Scientist: A tryptophan stands out on a loop of our target, a cyclophilin-like domain-containing protein from Oceanospirillales. The binder is a nanobody, numbered sequentially along its chain.

Target: MRLVRAHLNALGIAMMLIPGIALSANPDTMEKTHTMNIVFDAGDQQIPATLEDSAAGRAFADMLPLTLELEDFGGGVEKIADLPTSLPDETASKGMKPAAGDITYYAPWGNLAIFRKGFKHASGLVRLGQFDADFSAIDRSGPIEVTIKRAE

Starting nanobody: DVQLVESGGGLVQPGGSLRLSCAYSGSTRPLFVTDWYRQAPGKERELVAGIRKRGIFFADSTNYADSVKGRFTISRDSAKNTVYLQMNSLKPEDTAVYYCNARNSHREDKPSYWGQGTQVTVSS

Predicted starting complex, target first:
Amino acid sequence: MRLVRAHLNALGIAMMLIPGIALSANPDTMEKTHTMNIVFDAGDQQIPATLEDSAAGRAFADMLPLTLELEDFGGGVEKIADLPTSLPDETASKGMKPAAGDITYYAPWGNLAIFRKGFKHASGLVRLGQFDADFSAIDRSGPIEVTIKRAE
Amino acid sequence: DVQLVESGGGLVQPGGSLRLSCAYSGSTRPLFVTDWYRQAPGKERELVAGIRKRGIFFADSTNYADSVKGRFTISRDSAKNTVYLQMNSLKPEDTAVYYCNARNSHREDKPSYWGQGTQVTVSS
Repeated sequence: MRLVRAHLNALGIAMMLIPGIALSANPDTMEKTHTMNIVFDAGDQQIPATLEDSAAGRAFADMLPLTLELEDFGGGVEKIADLPTSLPDETASKGMKPAAGDITYYAPWGNLAIFRKGFKHASGLVRLGQFDADFSAIDRSGPIEVTIKRAE
Repeated sequence: DVQLVESGGGLVQPGGSLRLSCAYSGSTRPLFVTDWYRQAPGKERELVAGIRKRGIFFADSTNYADSVKGRFTISRDSAKNTVYLQMNSLKPEDTAVYYCNARNSHREDKPSYWGQGTQVTVSS
């Protein structure tokens, strides 16, 4: 007998009797609209960042935590590191115009690319997110090891 | 694993030209660094020319051994997954087995791969 049910599962049940939004509030839908908070631990600093709630952003979040060595590339315009697996790249053909503090994926090469400076539009770039605070520990010449993890 | 196959070697007279090819497979990523080396009989293998990617917005950088500057040109055709060495004004001293070496990562601590070599003979 399903008594717990009281029928319903309901943890959310009564409300669901409310003709209205309560029944339409789906935990899965709400999870799809949340931004994802992460942290770059650069040793002396922990730098907050927010990932986009996109296929690429979610896939990147799913591989955390990661310890990566970020290295200078592109004449100091970016810091890069290889990723352990490819990310979804459905938007790569559109590309984007990077800005300082953008956290991106360059699909043709399969690497994380963090921009220290804005630059012209490039096909192949997929935005993953952006830093929420000063990122000077990363925005400097020379390699730096970071551990990237979900916030909380 | 990356596989590299050299081709284009052969016998040529002094002053002649050859174009070597290094075709690659087994990688979904580009070759970030490709170098041509050569080894003559009884000598150590030496770097001849290199080409490397510098960034999304930048042309490849190239470098050459002093002995070949102005005569050899390294280039890339990414659509054909091939790196070339154009060799002009060949001299008997250029006689060697030529090897390509490549890495499909920007990081120097990642492995590089060697081809089997192609013979170049410059003789009258």

Colleague: That residue is the target's Trp109, and the nanobody's CDR1 and CDR2 loops both meet it. The site also offers aromatic Phe73 and acidic Glu69, Glu71 and Asp82, all on strands. Every structure and outcome here is computed, with no experiment to confirm it.

Scientist: What happens to predicted binding if we go with R54E?

Colleague: Nothing really; it's roughly unchanged. The binder's Arg54, in CDR2, makes a backbone-to-backbone hydrogen bond with the target's Gly74, and glutamate keeps it. That bond needs no particular side chain, which may explain the tolerance. The starting design remains the incumbent, our best so far.

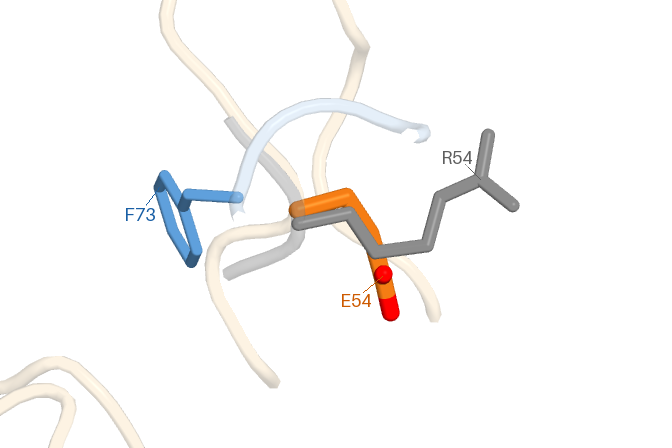
R54E near the target's Phe73, with the old side chain gray, the new one orange and target residues blue. These views use one predicted model apiece and draw its polar contacts as dashes; some don't hold up in repeat predictions, and the text doesn't count them.

Scientist: Is the F58V candidate predicted to bind more strongly or more weakly?

Colleague: More weakly. Phe58 in CDR2 rests against the target's Gly74, whereas with valine the complex has no reliable placement. Glycine leaves its backbone accessible to a flat ring, and valine is probably too short to cover it.

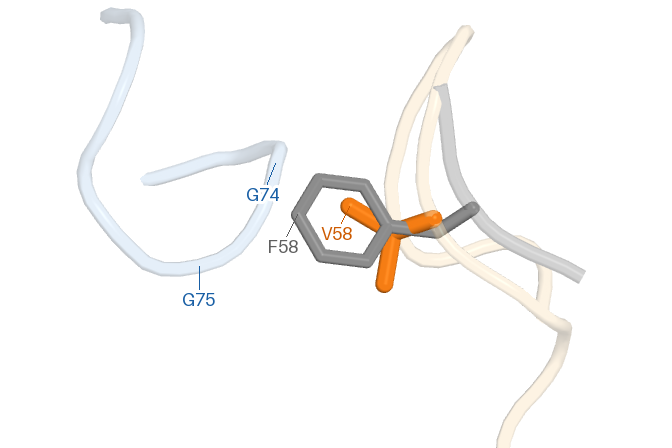
F58V with the target's Gly74 and Gly75.

Scientist: Does modelled binding survive F32Y and G55K intact?

Colleague: No, it weakens. Phe32 in CDR1 lies against the target's Phe73 and Trp109, while Gly55 in CDR2 grazes those two and Gly74. With both substitutions the binding geometry is uncertain. An added hydroxyl or a long charged chain could disturb this aromatic patch, but I can't separate their effects.

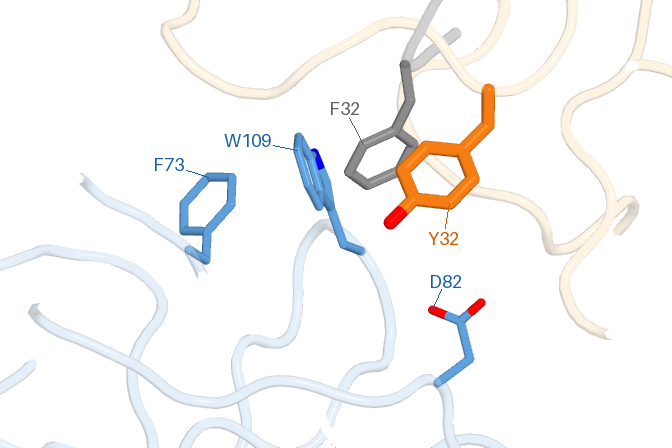
F32Y with the target's Phe73, Asp82 and Trp109.

Scientist: Does R29L weaken predicted binding?

Colleague: Yes, it does. Arg29 in CDR1 leans on the target's Asp82 and forms a salt bridge with it. Leucine cannot pair with a carboxylate, which plausibly explains why this candidate finds no convincing position.

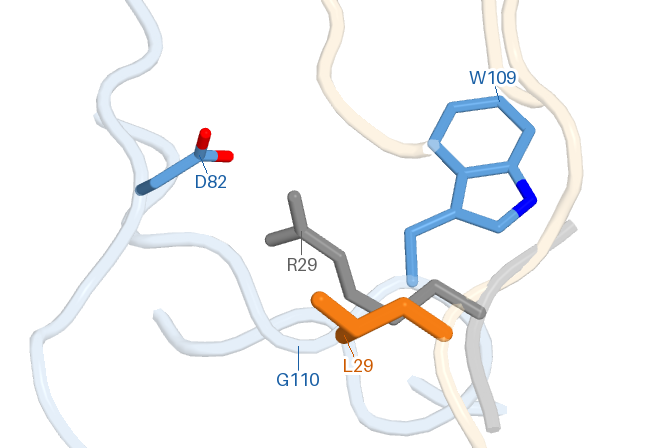
R29L with the target's Asp82, Trp109 and Gly110.

Scientist: What happens to modelled binding with N104R?

Colleague: It improves, and this becomes the incumbent. Asn104 in CDR3 has no consistent contact, and arginine only brushes the target's Asp82, though a positive charge should suit that acidic surface.

The surrounding contacts also change. The binder's Arg29 gains the target's Trp109, Phe32 gains Ile80, and Ser105 moves its hydrogen bond from Asp82 to Glu71. Meanwhile the binder's His106 leaves Ile80, and Arg107 loses its salt bridge to Glu71. The benefit may come from this whole rearrangement.

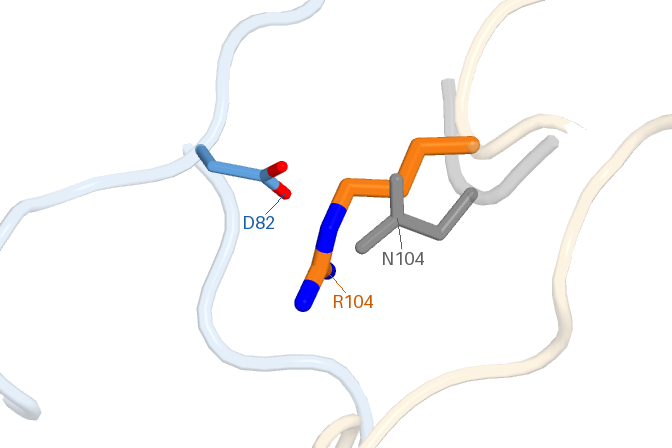
N104R with the target's Asp82, the old binder laid onto the new pose.

Scientist: Pick the word for the R54Q candidate's predicted binding: stronger or weaker?

Colleague: Neither; about equal. Neutral glutamine preserves the backbone hydrogen bond to the target's Gly74, again suggesting that this contact is indifferent to charge. The incumbent keeps arginine.

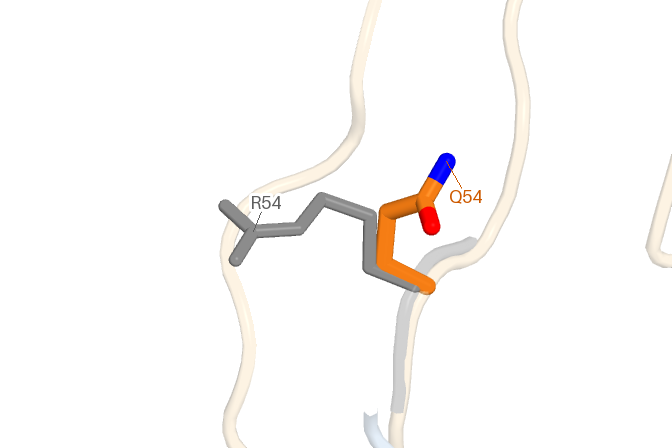
R54Q, with no target residue close enough to be drawn.

Scientist: Does computed binding come through P30K and S105G intact?

Colleague: No, it weakens sharply. Pro30 in CDR1 sits against the target's Trp109, and Ser105 in CDR3 hydrogen-bonds to its Glu71. The candidate gives up both a rigid ring and a hydroxyl, and its orientation becomes doubtful. Either loss could be responsible.

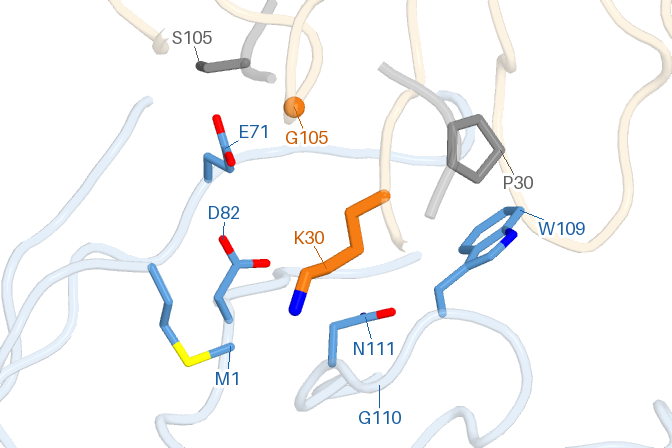
P30K and S105G with target residues including Glu71, Asp82 and Trp109.

Scientist: Do F32V and R54H weaken predicted binding?

Colleague: Yes, severely. The incumbent's Phe32 touches the target's Phe73, Ile80 and Trp109, and Arg54 holds the backbone bond to Gly74. The candidate has no trustworthy fit. I suspect the smaller valine, since position 54 tolerates other residues, but histidine isn't tested alone.

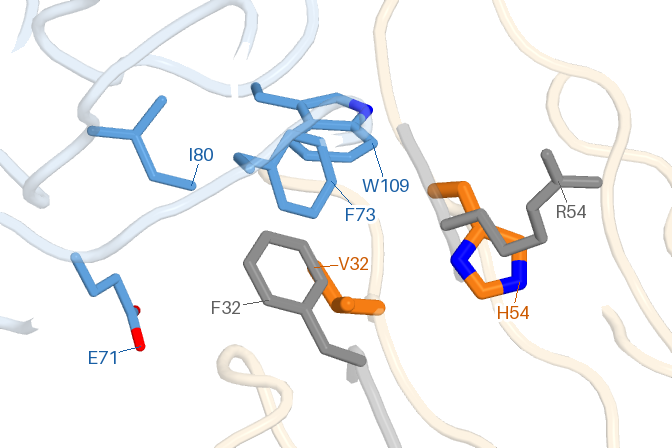
F32V and R54H with the target's Glu71, Phe73, Ile80 and Trp109.

Scientist: What does K110G do to expected binding?

Colleague: It gets much weaker. The binder's Lys110, in CDR3, forms a salt bridge with the target's Glu69, and with glycine no clear arrangement emerges. Glycine removes the charge and may also loosen the loop.

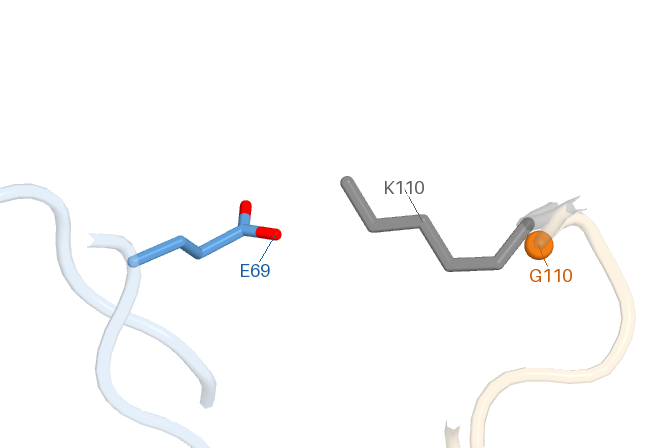
K110G with the target's Glu69, the variant laid onto the earlier design's pose.

Scientist: Stronger or weaker predicted binding for F32Q?

Colleague: Far weaker, with no dependable docking. Here the binder's position 32 changes alone, so the loss belongs to it. A flexible, polar glutamine is presumably a poor replacement for a phenyl ring among the target's hydrophobic Phe73, Ile80 and Trp109.

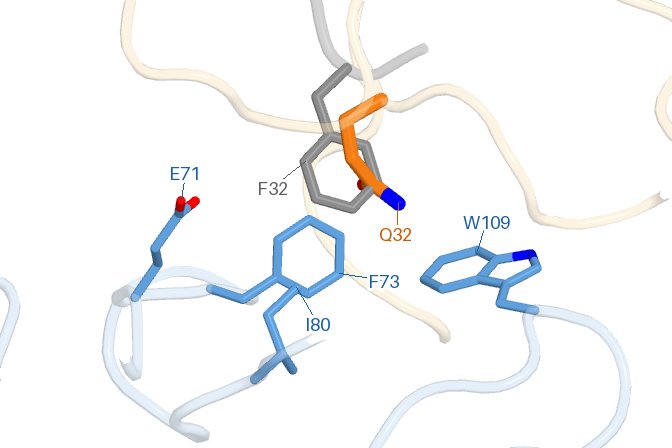
F32Q with the target's Glu71, Phe73, Ile80 and Trp109.

Scientist: Does modelled binding hold up under F32W and I56V?

Colleague: No, it drops steeply. Phe32 fills that same hydrophobic patch, and Ile56 in CDR2 contacts the target's Tyr106 and Trp109. The candidate's placement is unresolved. Tryptophan may be too bulky, or valine too short; the pair doesn't tell us which.

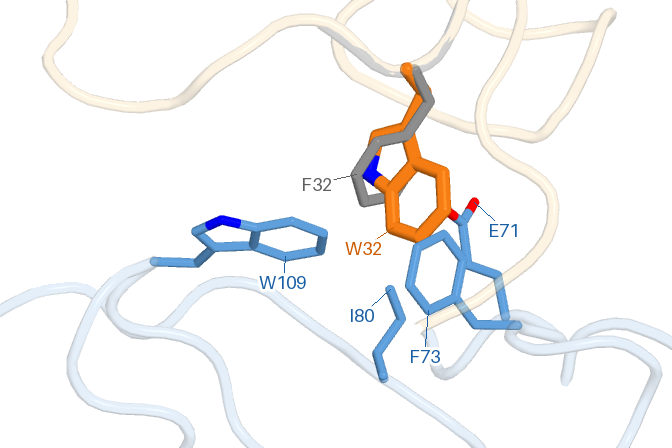
F32W with the target's Glu71, Phe73, Ile80 and Trp109, the variant laid onto the earlier design's pose.

Scientist: Does G55I weaken computed binding?

Colleague: Yes, greatly. The binder's Gly55 just skims the target's Phe73 and Gly74, and isoleucine leaves the complex without a credible structure. There may be no room for a side chain, or the loop may need glycine's backbone freedom. Either would also fit the earlier candidate carrying G55K.

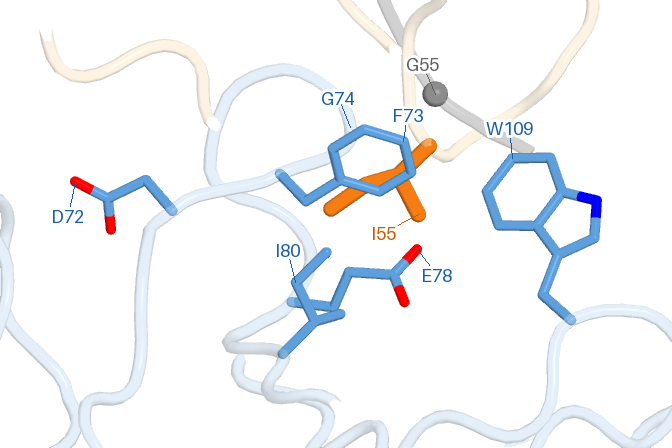
G55I with target residues including Phe73, Gly74 and Trp109, the variant laid onto the earlier design's pose.

Scientist: What happens to predicted binding if we take T28I and L31P?

Colleague: It improves, and both enter the incumbent. In CDR1, Thr28 only grazes the target's Pro108 and Trp109, while isoleucine settles against Trp109, offering the indole a larger nonpolar surface. Neither leucine nor proline at 31 makes a lasting contact, though proline could stiffen the loop. Neither substitution can take the credit alone.

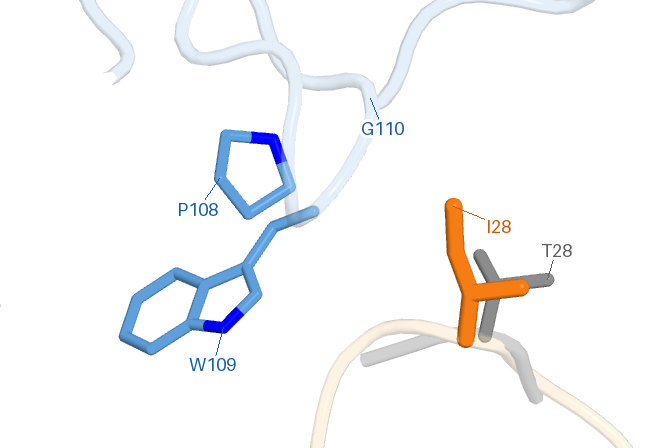
T28I with the target's Pro108, Trp109 and Gly110.

Scientist: Is modelled binding stronger or weaker with R29P?

Colleague: Much weaker. The binder's Arg29 both pairs with the target's Asp82 and lies along Trp109; with proline, the fit is uncertain. Like leucine, proline lacks arginine's reach and charge, and it may distort the backbone too.

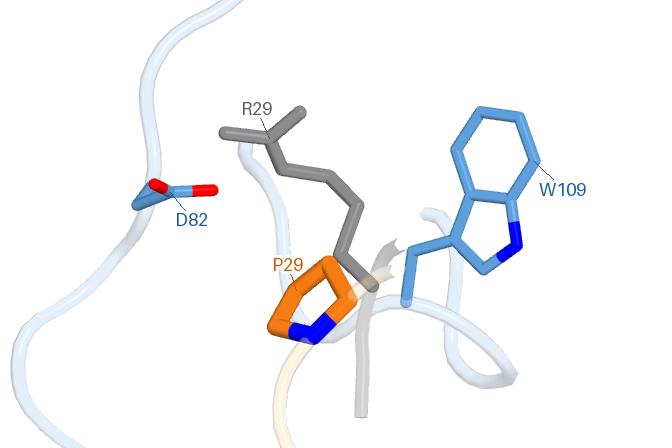
R29P with the target's Asp82 and Trp109, the variant laid onto the earlier design's pose.

Scientist: Does predicted binding survive P30L?

Colleague: No, it weakens greatly. The binder's Pro30 touches the target's Trp109, but leucine keeps no regular contact, and the nanobody shifts. Its Ile28 leaves Trp109 and its Phe58 leaves Phe119. Its Ile56 now reaches the target's Leu125, and His106 hydrogen-bonds to Glu71 and the backbone of Asp72, but these evidently don't compensate. Proline's shape seems to matter beyond mere hydrophobicity.

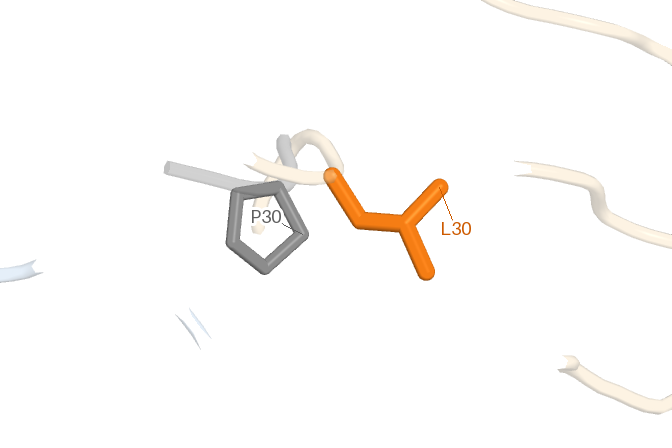
P30L, with the old binder laid onto the new pose and no target residue close enough to be drawn.

Scientist: Does R54E weaken predicted binding in the current incumbent?

Colleague: No, it strengthens it, and glutamate is carried forward. The backbone bond to the target's Gly74 is the same before and after, so the contacts don't explain the gain. This substitution makes little difference in the starting design, so its effect may depend on the changes adopted since.

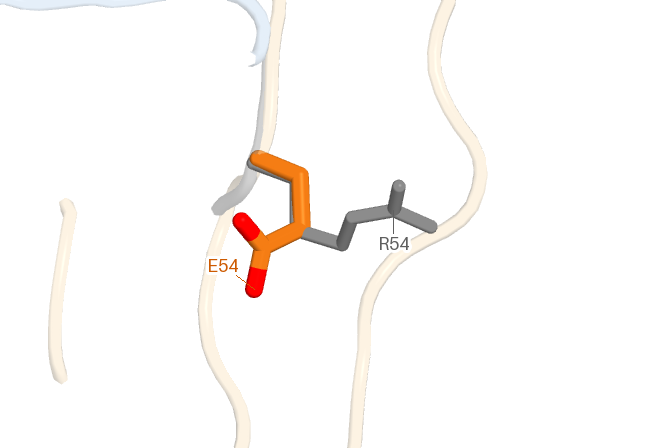
R54E, with no target residue close enough to be drawn.

Scientist: What happens to computed binding with I56P?

Colleague: It stays about level. Proline keeps the isoleucine's contacts with the target's Tyr106 and Trp109 and adds Phe73, while the binder's Phe57 gains Tyr106. Both side chains seem to suit these aromatic rings, but the extra contacts bring no clear advantage. The incumbent keeps isoleucine.

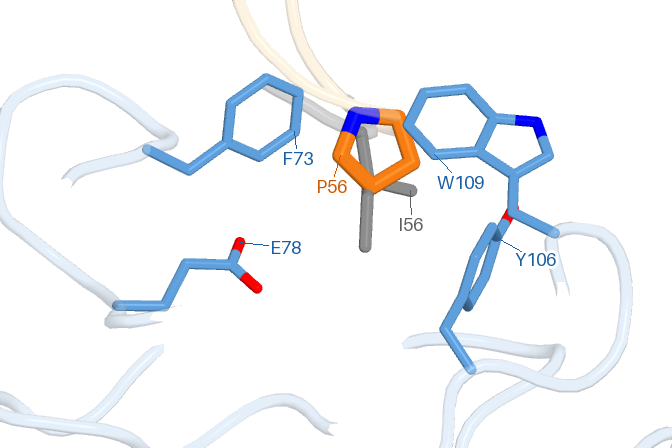
I56P with the target's Phe73, Glu78, Tyr106 and Trp109.

Scientist: Which design comes out best overall?

Colleague: The one carrying T28I, L31P, R54E and N104R. It is predicted to bind far better than the start, and its interface is modelled with confidence.

Final nanobody: DVQLVESGGGLVQPGGSLRLSCAYSGSIRPPFVTDWYRQAPGKERELVAGIRKEGIFFADSTNYADSVKGRFTISRDSAKNTVYLQMNSLKPEDTAVYYCNARRSHREDKPSYWGQGTQVTVSS

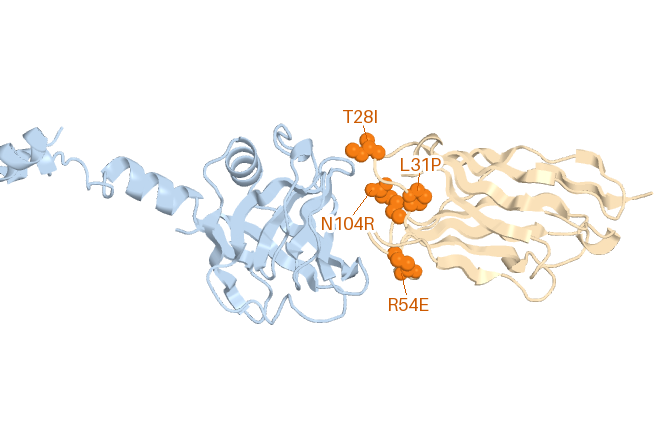
The whole final complex, with the target pale blue, the binder pale orange and side chains that differ from the start as orange spheres.

Scientist: So what does this target want from a binder?

Colleague: The predictions favor nonpolar cover for its aromatic residues. The target's Trp109 is surrounded by the binder's Ile28, Pro30, Phe32 and Ile56, along with Arg29 and Lys53. Phe32 also reaches the target's Phe73 and Ile80, and every candidate replacing it fares worse. Position 56 accepts isoleucine or proline. The binder's Phe58 covers Gly74 and Phe119, while Phe57, never varied, meets Phe119, Lys120 and Ala122.

They also favor positive charge facing the acidic strands. In the final model, the binder's Arg29 and Arg104 form salt bridges with Asp82, Arg107 and Lys110 do so with Glu69, and Ser105 hydrogen-bonds to Glu71. The binder's position 54 bonds through its backbone and allows some variety, with glutamate preferred in the final setting.

The predictions argue against removing the binder's charge at 29 or 110, shrinking Phe58, making position 32 polar, replacing Pro30, or putting a bulky side chain at 55.